Q: The target is a bacterial SAM-dependent methyltransferase, with this sequence: MLKEKKIIGGGYRLNFKCPCCGSLDRDRLIYLYLLYKTELFNKSVKLLHVAPEISLSKKFQACKNLDYLTADLYNPSVMVKMDIANIQYPDTLFDVIICNHVLEHVVDDRKAMSELYRILKWGGWAILQVPLSLQLHETYEDQNITTPRERERVFGQNDHVRIYAKDYRHRLEKVGFKVEEFNWNSDERFGRLKNQFGLNKEEYIYFVSKLPTTQSF

The starting minibinder is: MPSSLSRREIRELVAELFEVLERVEDEDFREGMREAKRAVESGNKTEDDVEAIFLFAAIQMPFNAAMDEDGELVLFDSNGNALFTLRELREAL

A model of the two together, with the target as the first chain:
């Protein structure tokens, strides 16, 4: 099922977890992106991390310049309980949001995207990775598919409610984000490393930002 | 400012990292790092081999890295103390 849909960043891949640090290839990709392409580790930043990946969370906890907040709907190990479709924080609070592999679980993903946009400061940015089909042209959703077994059969996991496709960029843009799709495989700095970190050459980083409505910089 | 680690201490850390490498189950990741290890041990390291080893430390250990305005990588311990730069690693290896 997943293999036929060519889903990138989901449960269909080899070489997915490092036993020493617990990082997945997608976590290593995100870490390297943050290091090479952002100033996250250099600046005083208020960071929201939703459904925190253990390996990334360890890096952020070790970073003294971050005002670091972790959130999850169900995981009791995080700092706050949060439903991203109804976020309990005011407008324009966070400099950076990292929320990976969450939106495919949320029935009303447009509401969730709007909430993430709302709480992000102007000039702030987010990393919003999802499993993404390279074969589908449009995101597939079906409200009639509600049981865990049906969801596993159709979406590939018992708690997924959609399969995102190439239109994922457009869904993010509709709530106001500027979207940048980063191809690590073609980047000058990453390309010098010759994929020594076991990254998926087809996985892009979805970097989104909240910019003023009149941007003439 | 000098790093908190001497060249000897940096080499000892790298040797520890190379031992960790053999427990990596991700074959592409393990083989990528083995290539950098062989380059160092044979005396044929490139700047890219050094950077790969630096990033291996940043990923595998309870350390973190940051890139300064000039593109220089700095490795920090869990308390935020600078351990060494990419340049210092290159010179130690």
């Amino acid at each position: 099922m997943l293999k036929e849909k060519k889903i990138i960043g989901g449960g269909y891949r080899l070489n997915f977890k490092c036993p020493c640090c617990g990082s997945l290839d997608r976590d290593r990709l995100i870490y390297l992106y943050l290091l090479y392409k952002t100033e996250l580790f250099n600046k005083s930043v208020k960071l929201l991390h939703v459904a925190p990946e253990i390996s990334l969370s360890k890096k952020f906890q070790a970073c003294k310049n971050l005002d670091y907040l972790t959130a999850d709907l169900y995981n009791p190990s995080v700092m706050v309980k949060m439903d991203i479709a109804n976020i309990q924080y005011p407008d324009t609070l966070f400099d950076v949001i990292i929320c990976n592999h969450v939106l495919e679980h949320v029935v009303d993903d447009r509401k969730a995207m709007s909430e993430l946009y709302r709480i992000l400061k102007w000039g702030g940015w987010a990393i919003l990775q999802v499993p993404l089909s390279l074969q589908l042209h449009e995101t597939y959703e079906d409200q009639n598919i509600t049981t865990p077994r049906e969801r596993e059969r159709v979406f590939g996991q018992n708690d997924h409610v959609r399969i995102y496709a190439k239109d994922y960029r457009h869904r993010l843009e509709k709530v106001g984000f500027k979207v940048e799709e980063f191809n690590w495989n073609s980047d000058e700095r990453f390309g010098r490393l010759k994929n020594q970190f076991g990254l998926n050459k087809e996985e892009y980083i979805y970097f989104v930002s909240k910019l003023p409505t009149t941007q003439s910089f | 400012m000098p790093s908190s680690l001497s060249r000897r201490e940096i080499r000892e850390l790298v040797a520890e990292l190379f031992e960790v490498l053999e427990r990596v189950e991700d074959e592409d990741f393990r083989e990528g790092m083995r290539e950098a290890k062989r380059a160092v041990e044979s005396g044929n390291k490139t700047e890219d081999d050094v950077e790969a080893i630096f990033l291996f430390a940043a990923i595998q250990m309870p350390f973190n890295a940051a890139m300064d305005e000039d593109g220089e990588l700095v490795l920090f311990d869990s308390n935020g103390n600078a351990l060494f730069t990419l340049r210092e690693l290159r010179e130690a290896l």

A: All structures and binding outcomes discussed here are computed, not measured.

Q: Does changing the binder's Val24 to Thr reduce binding to the target?

A: No, predicted binding holds. This loop residue only grazes the target's Cys18, Pro19 and Cys20, and the similarly sized, more polar threonine still brushes Cys18 and Pro19. The starting design remains the reference.

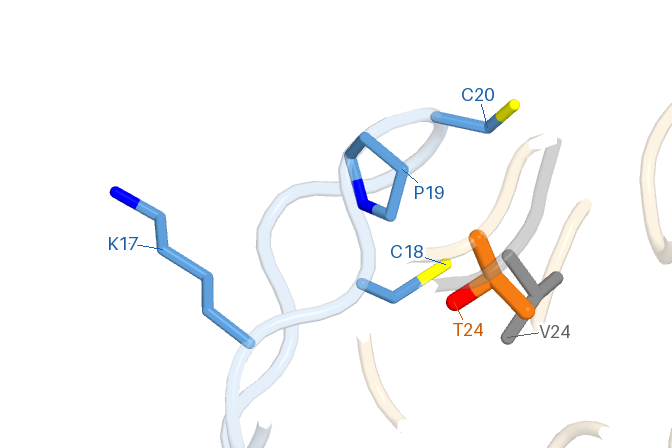
Val24 to Thr near the target's Cys18, Pro19 and Cys20, with the old side chain gray, the new one orange and target residues blue. In every panel, a dashed line is a polar contact in that particular model; the description keeps to bonds found in a majority of the models.

Q: How does a candidate with Arg23 to His and Ala65 to Leu bind compared with the reference?

A: It is predicted to bind far more weakly. In helix 1, either residue at 23 just skims the target. In strand 1, Leu65 still meets the target's Leu35 but loses alanine's backbone hydrogen bond to Tyr31. Crowding by leucine is plausible, though this pair cannot separate the substitutions.

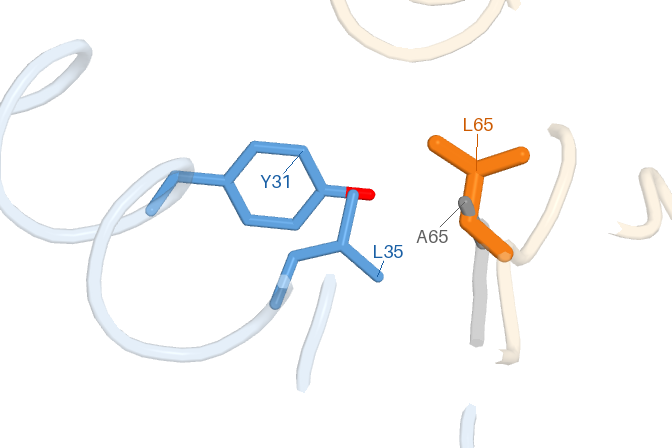
Ala65 to Leu beside the target's Tyr31 and Leu35.

Q: How is the thermodynamic favourability of binding affected by Glu25 to Ile?

A: It is predicted to be unaffected. Isoleucine keeps this loop's contact with the target's Pro19 and reaches Asn15, while the binder's Asp26 stops resting against Asn15. The exchange appears even, and it is not kept.

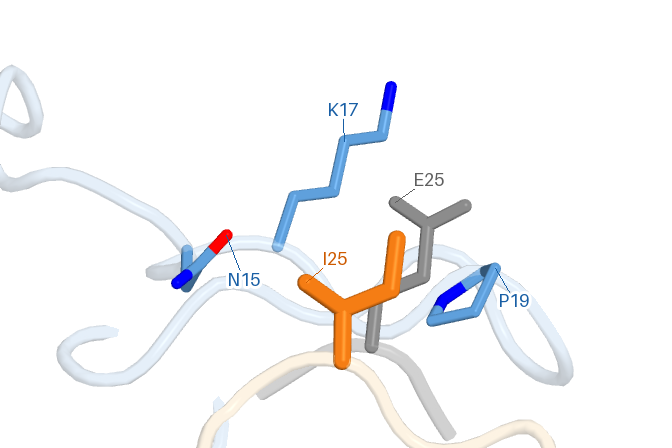
Glu25 to Ile near the target's Asn15, Lys17 and Pro19.

Q: Would you expect Ala58 to Glu to help the binder engage the target?

A: No, it should hinder engagement severely. Ala58, in helix 3, sits against the target's Tyr31 and makes a backbone hydrogen bond to Lys59. Glutamate yields no reliable model of the complex, perhaps because this snug spot cannot take a longer, charged side chain.

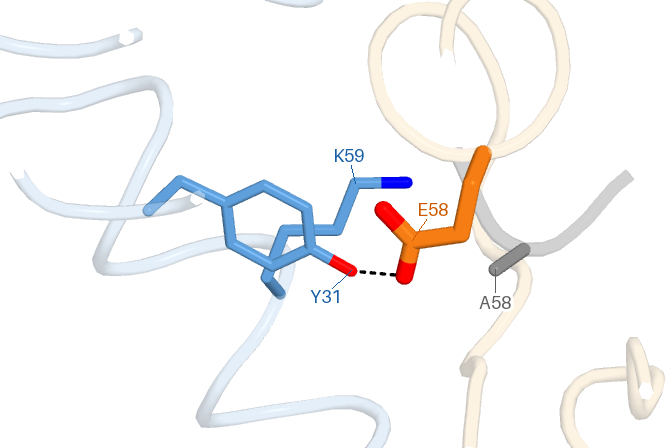
Ala58 to Glu with the target's Tyr31 and Lys59.

Q: Is complex formation favoured or disfavoured by Glu51 to Tyr with Ala52 to Leu?

A: Strongly disfavoured, in the prediction. Both lie in helix 3. Tyr51 keeps the hydrogen bond to the target's Tyr36 but gives up glutamate's salt bridges to Arg189 and Arg192. Leu52 presses against the target's Gln196 and Phe197, which alanine only grazed. The added packing seems not to repay the lost charge pairing, though either substitution could be responsible.

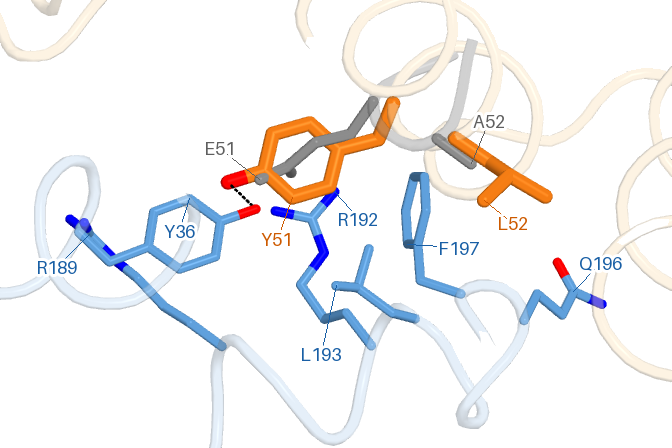
Glu51 to Tyr and Ala52 to Leu among the target's Tyr36, Arg189, Arg192, Gln196 and Phe197.

Q: Does Ala36 to Val hurt binding?

A: No, predicted binding is essentially unchanged. Both side chains, in helix 2, only brush the target's Gln196. The binder's Gly32 loses its backbone hydrogen bond to Gln196 at no evident cost. The reference stays.

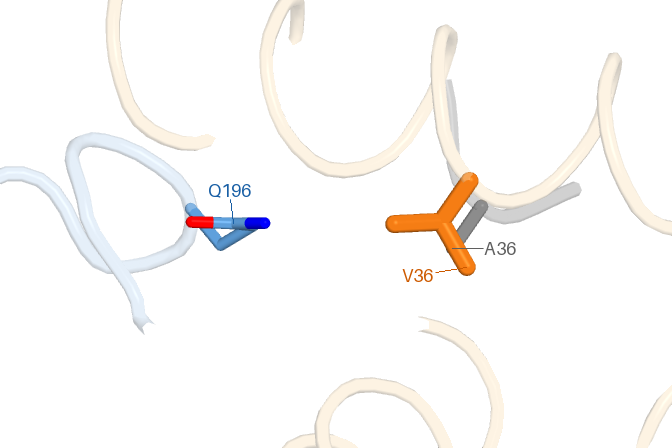
Ala36 to Val near the target's Gln196.

Q: Does Ser78 to Ala reduce binding?

A: No, binding is expected to hold. This loop serine lies at the fringe, near the target's Ala62 and Lys64, and alanine still skims Ala62. The hydroxyl seems dispensable, but removing it gains nothing, so serine stays.

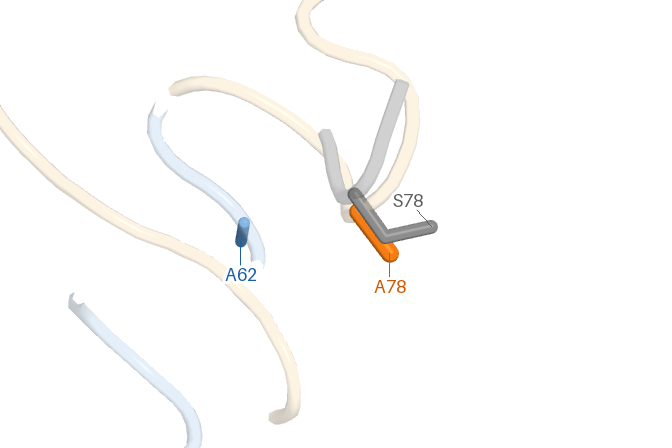
Ser78 to Ala near the target's Ala62.

Q: How does a candidate with Ala52 to Tyr and Leu55 to Tyr compare with the reference?

A: It is predicted to bind far more weakly, with no trustworthy placement on the target. Leu55, in helix 3, nestles among the target's Leu32, Tyr36, Leu193 and Phe197, with Ala52 at the rim. Two bulky rings probably overfill this hydrophobic patch, though their separate effects are unknown.

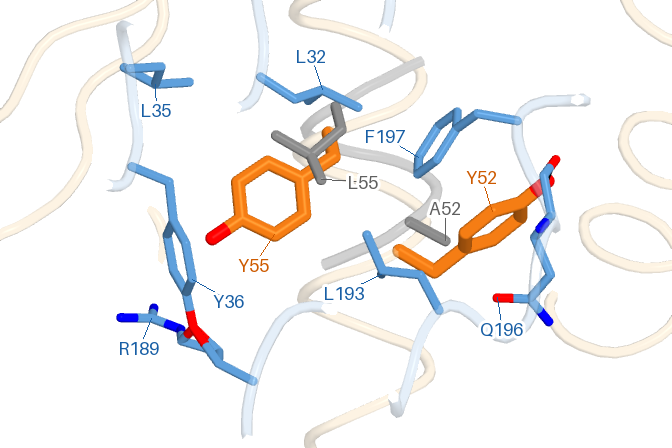
Leu55 to Tyr and Ala52 to Tyr with the target's Leu32, Tyr36, Leu193 and Phe197.

Q: How does Met67 to Arg affect the favourability of binding?

A: It is unaffected in the prediction. This strand 1 position keeps its backbone hydrogen bond to the target's Asn42 but loses methionine's contact with Tyr36, which apparently contributes little. Arginine is not carried forward.

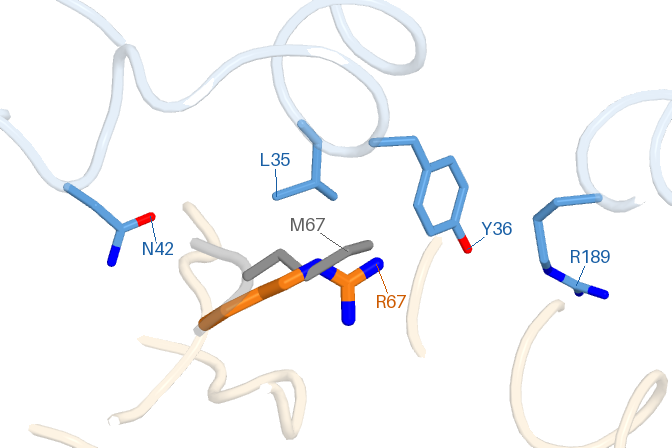
Met67 to Arg near the target's Leu35, Tyr36, Asn42 and Arg189.

Q: Would you expect Gly32 to Phe with Glu35 to Asn to help engagement?

A: No, they should hinder it greatly. In helix 2, Phe32 leans on the target's Gln196 in place of glycine's backbone hydrogen bond, and Asn35 loses glutamate's faint contact there. The binder's Met33 also comes away from the target's Gln196 and Phe197. The ring may prop the helix away, but neither substitution is tested alone.

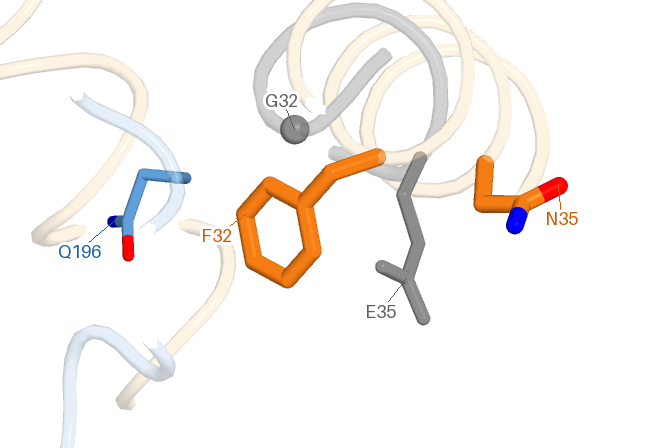
Gly32 to Phe and Glu35 to Asn near the target's Gln196.

Q: Is complex formation favoured or disfavoured by Ala65 to Leu alone?

A: The prediction strongly disfavours it, and gives no dependable bound structure. Leucine is therefore enough to account for the earlier loss with His23. Alanine's small size probably lets the strand lie close to the target's Leu35 and hydrogen bond to Tyr31.

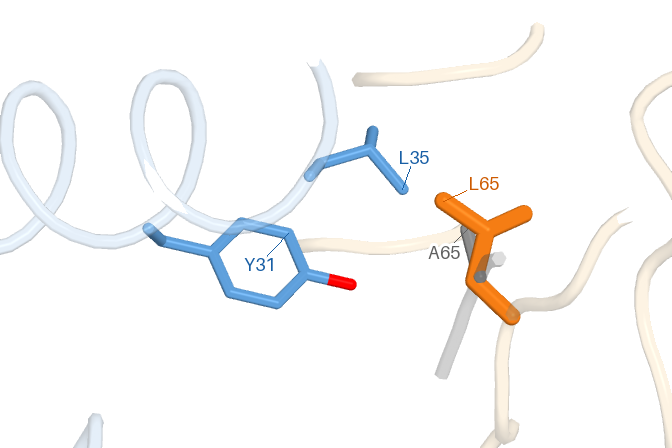
Ala65 to Leu with the target's Tyr31 and Leu35.

Q: Does Ala58 to Met hurt binding?

A: Yes, it hurts predicted binding, though less than glutamate does. Methionine keeps alanine's contacts and reaches the target's Leu35. However, the binder's Ile59 and Ala65 lose their contacts with Tyr31, and its Asn64 leaves the target's Phe41. Even uncharged bulk here seems to displace its neighbours.

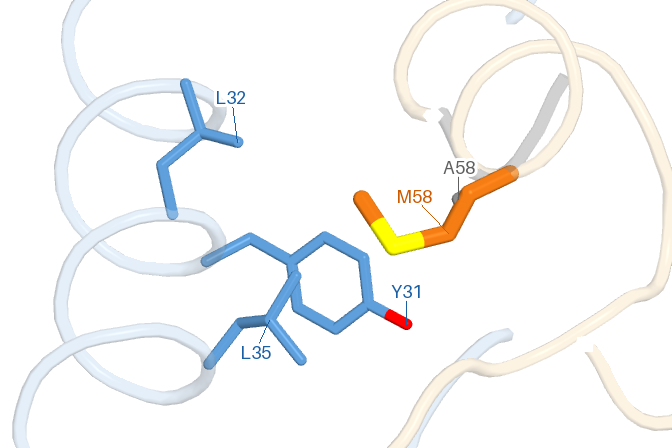
Ala58 to Met beside the target's Tyr31, Leu32 and Leu35.

Q: Does Met61 to Ile reduce binding?

A: Yes, it is predicted to reduce it. Both versions of this loop residue make a backbone hydrogen bond to the target's Lys59, so the local contacts do not explain the loss. A side chain branched near the backbone may suit the loop less well.

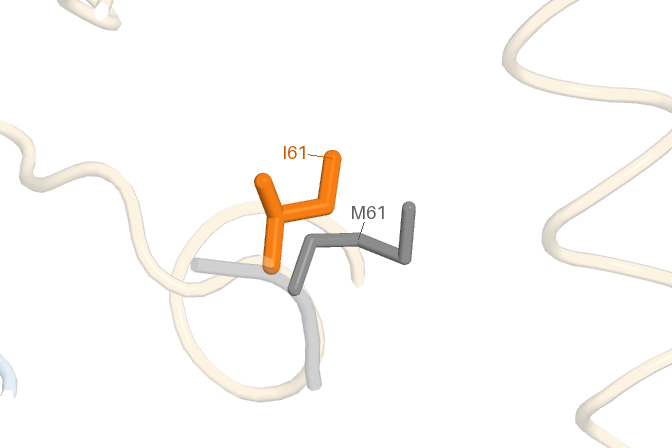
Met61 to Ile, with no target residue close enough to be drawn.

Q: How does a candidate with Phe29 to Gly and Glu51 to Thr compare with the reference?

A: Its modelled binding is far weaker. Glycine removes the helix 2 ring that lies against the target's Arg28 and Phe197. Threonine, short and neutral, loses the salt bridges to Arg189 and Arg192 and the hydrogen bond to Tyr36. Either loss could matter, and glycine may also loosen the helix.

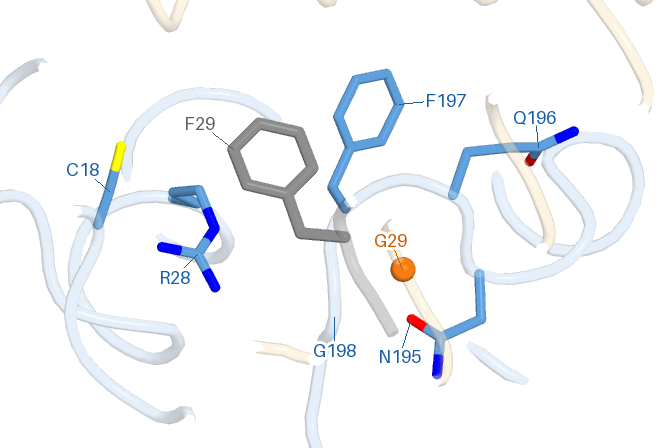
Phe29 to Gly near the target's Arg28, Gln196 and Phe197.

Q: How does Met67 to Phe affect the favourability of binding?

A: It goes up in the prediction. Phenylalanine keeps the backbone hydrogen bond to the target's Asn42 and the contact with Tyr36, and also lies against Leu35. A broad ring probably covers this hydrophobic surface better than methionine or arginine. This candidate becomes the reference.

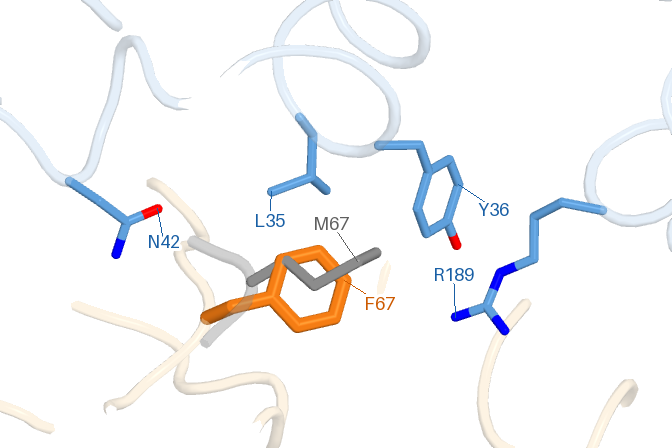
Met67 to Phe with the target's Leu35, Tyr36 and Asn42.

Q: Would you expect Ala58 to Gly with Phe67 to Met to help engagement?

A: No, they should hinder it sharply. Restoring methionine undoes the previous gain and its contact with the target's Leu35. Gly58 keeps the backbone hydrogen bond to the target's Lys59 but has no methyl group to set against Tyr31, which probably adds to the loss. The Phe67 reference stands.

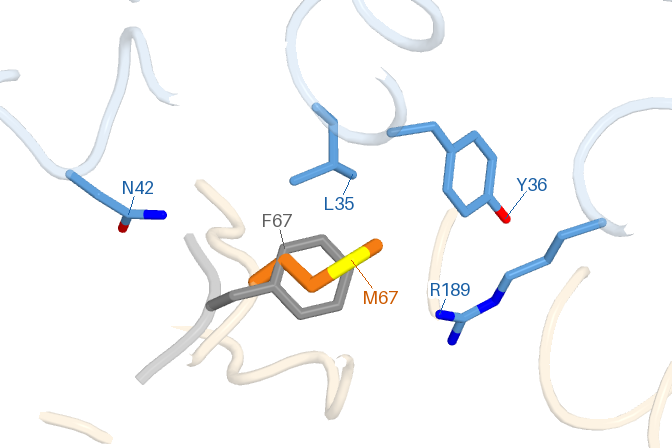
Phe67 to Met with the target's Leu35, Tyr36 and Asn42.

Q: Is complex formation favoured or disfavoured by Phe29 to Tyr with Gln60 to Glu?

A: Favoured, according to the prediction. Tyr29 keeps the ring against the target's Arg28 and Phe197. In helix 3, Gln60 only skirts the target's Cys18, Cys20 and Cys21, whereas Glu60 settles against Cys18 and hydrogen bonds to Ser23, as suits a carboxylate. The binder's Ile59 also gains a backbone hydrogen bond to the target's Lys59. Neither substitution can be credited alone, and both are kept.

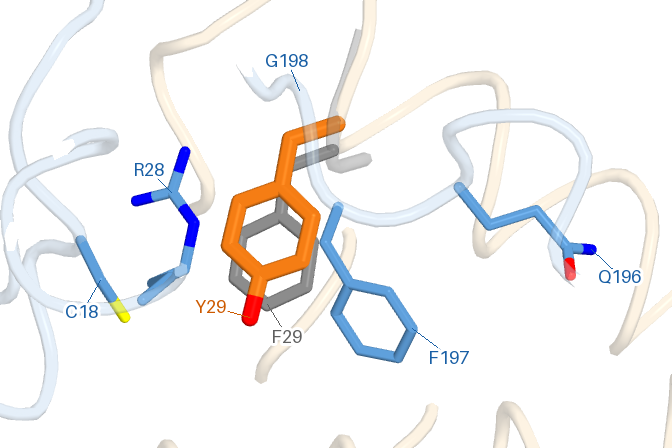
Phe29 to Tyr near the target's Arg28, Gln196 and Phe197.

Q: Which design is best overall?

A: That candidate, which combines Met67 to Phe, Phe29 to Tyr and Gln60 to Glu. Its modelled interface is confident, and it is predicted to bind far better than the start. Its sequence is: MPSSLSRREIRELVAELFEVLERVEDEDYREGMREAKRAVESGNKTEDDVEAIFLFAAIEMPFNAAFDEDGELVLFDSNGNALFTLRELREAL

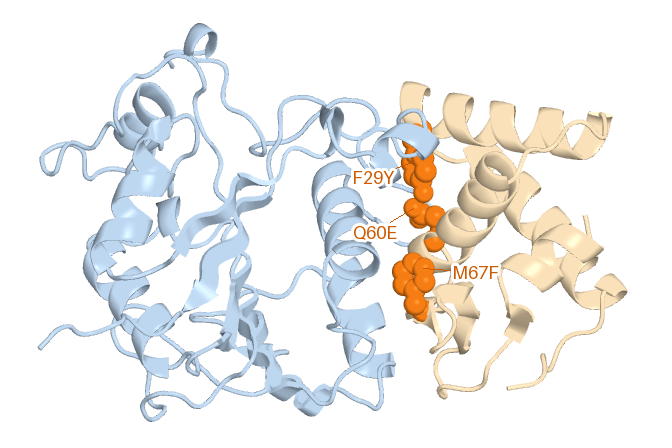
The final complex, with the target pale blue, the binder pale orange and side chains that differ from the start as orange spheres.

Q: What does this target want from a binder?

A: The predictions favour hydrophobic side chains sized to their sites: Leu55 in the patch formed by the target's Leu32, Tyr36, Leu193 and Phe197, Phe67 across Leu35 and Tyr36, and an aromatic ring at binder position 29 against Arg28 and Phe197. They favour alanine at binder positions 58 and 65, beside the target's Tyr31, and methionine over isoleucine at 61.

Among polar contacts, they favour keeping the binder's Glu51 opposite the target's Arg189 and Arg192, and Glu60 by the target's Ser23, although the evidence for these, as for positions 29 and 55, comes from paired substitutions.

Peripheral binder positions 24, 25, 36 and 78 tolerate the changes tried without predicted benefit. Avoid larger side chains at 58 and 65, and be wary of bulk at 32 and 52, even when it adds contacts of its own.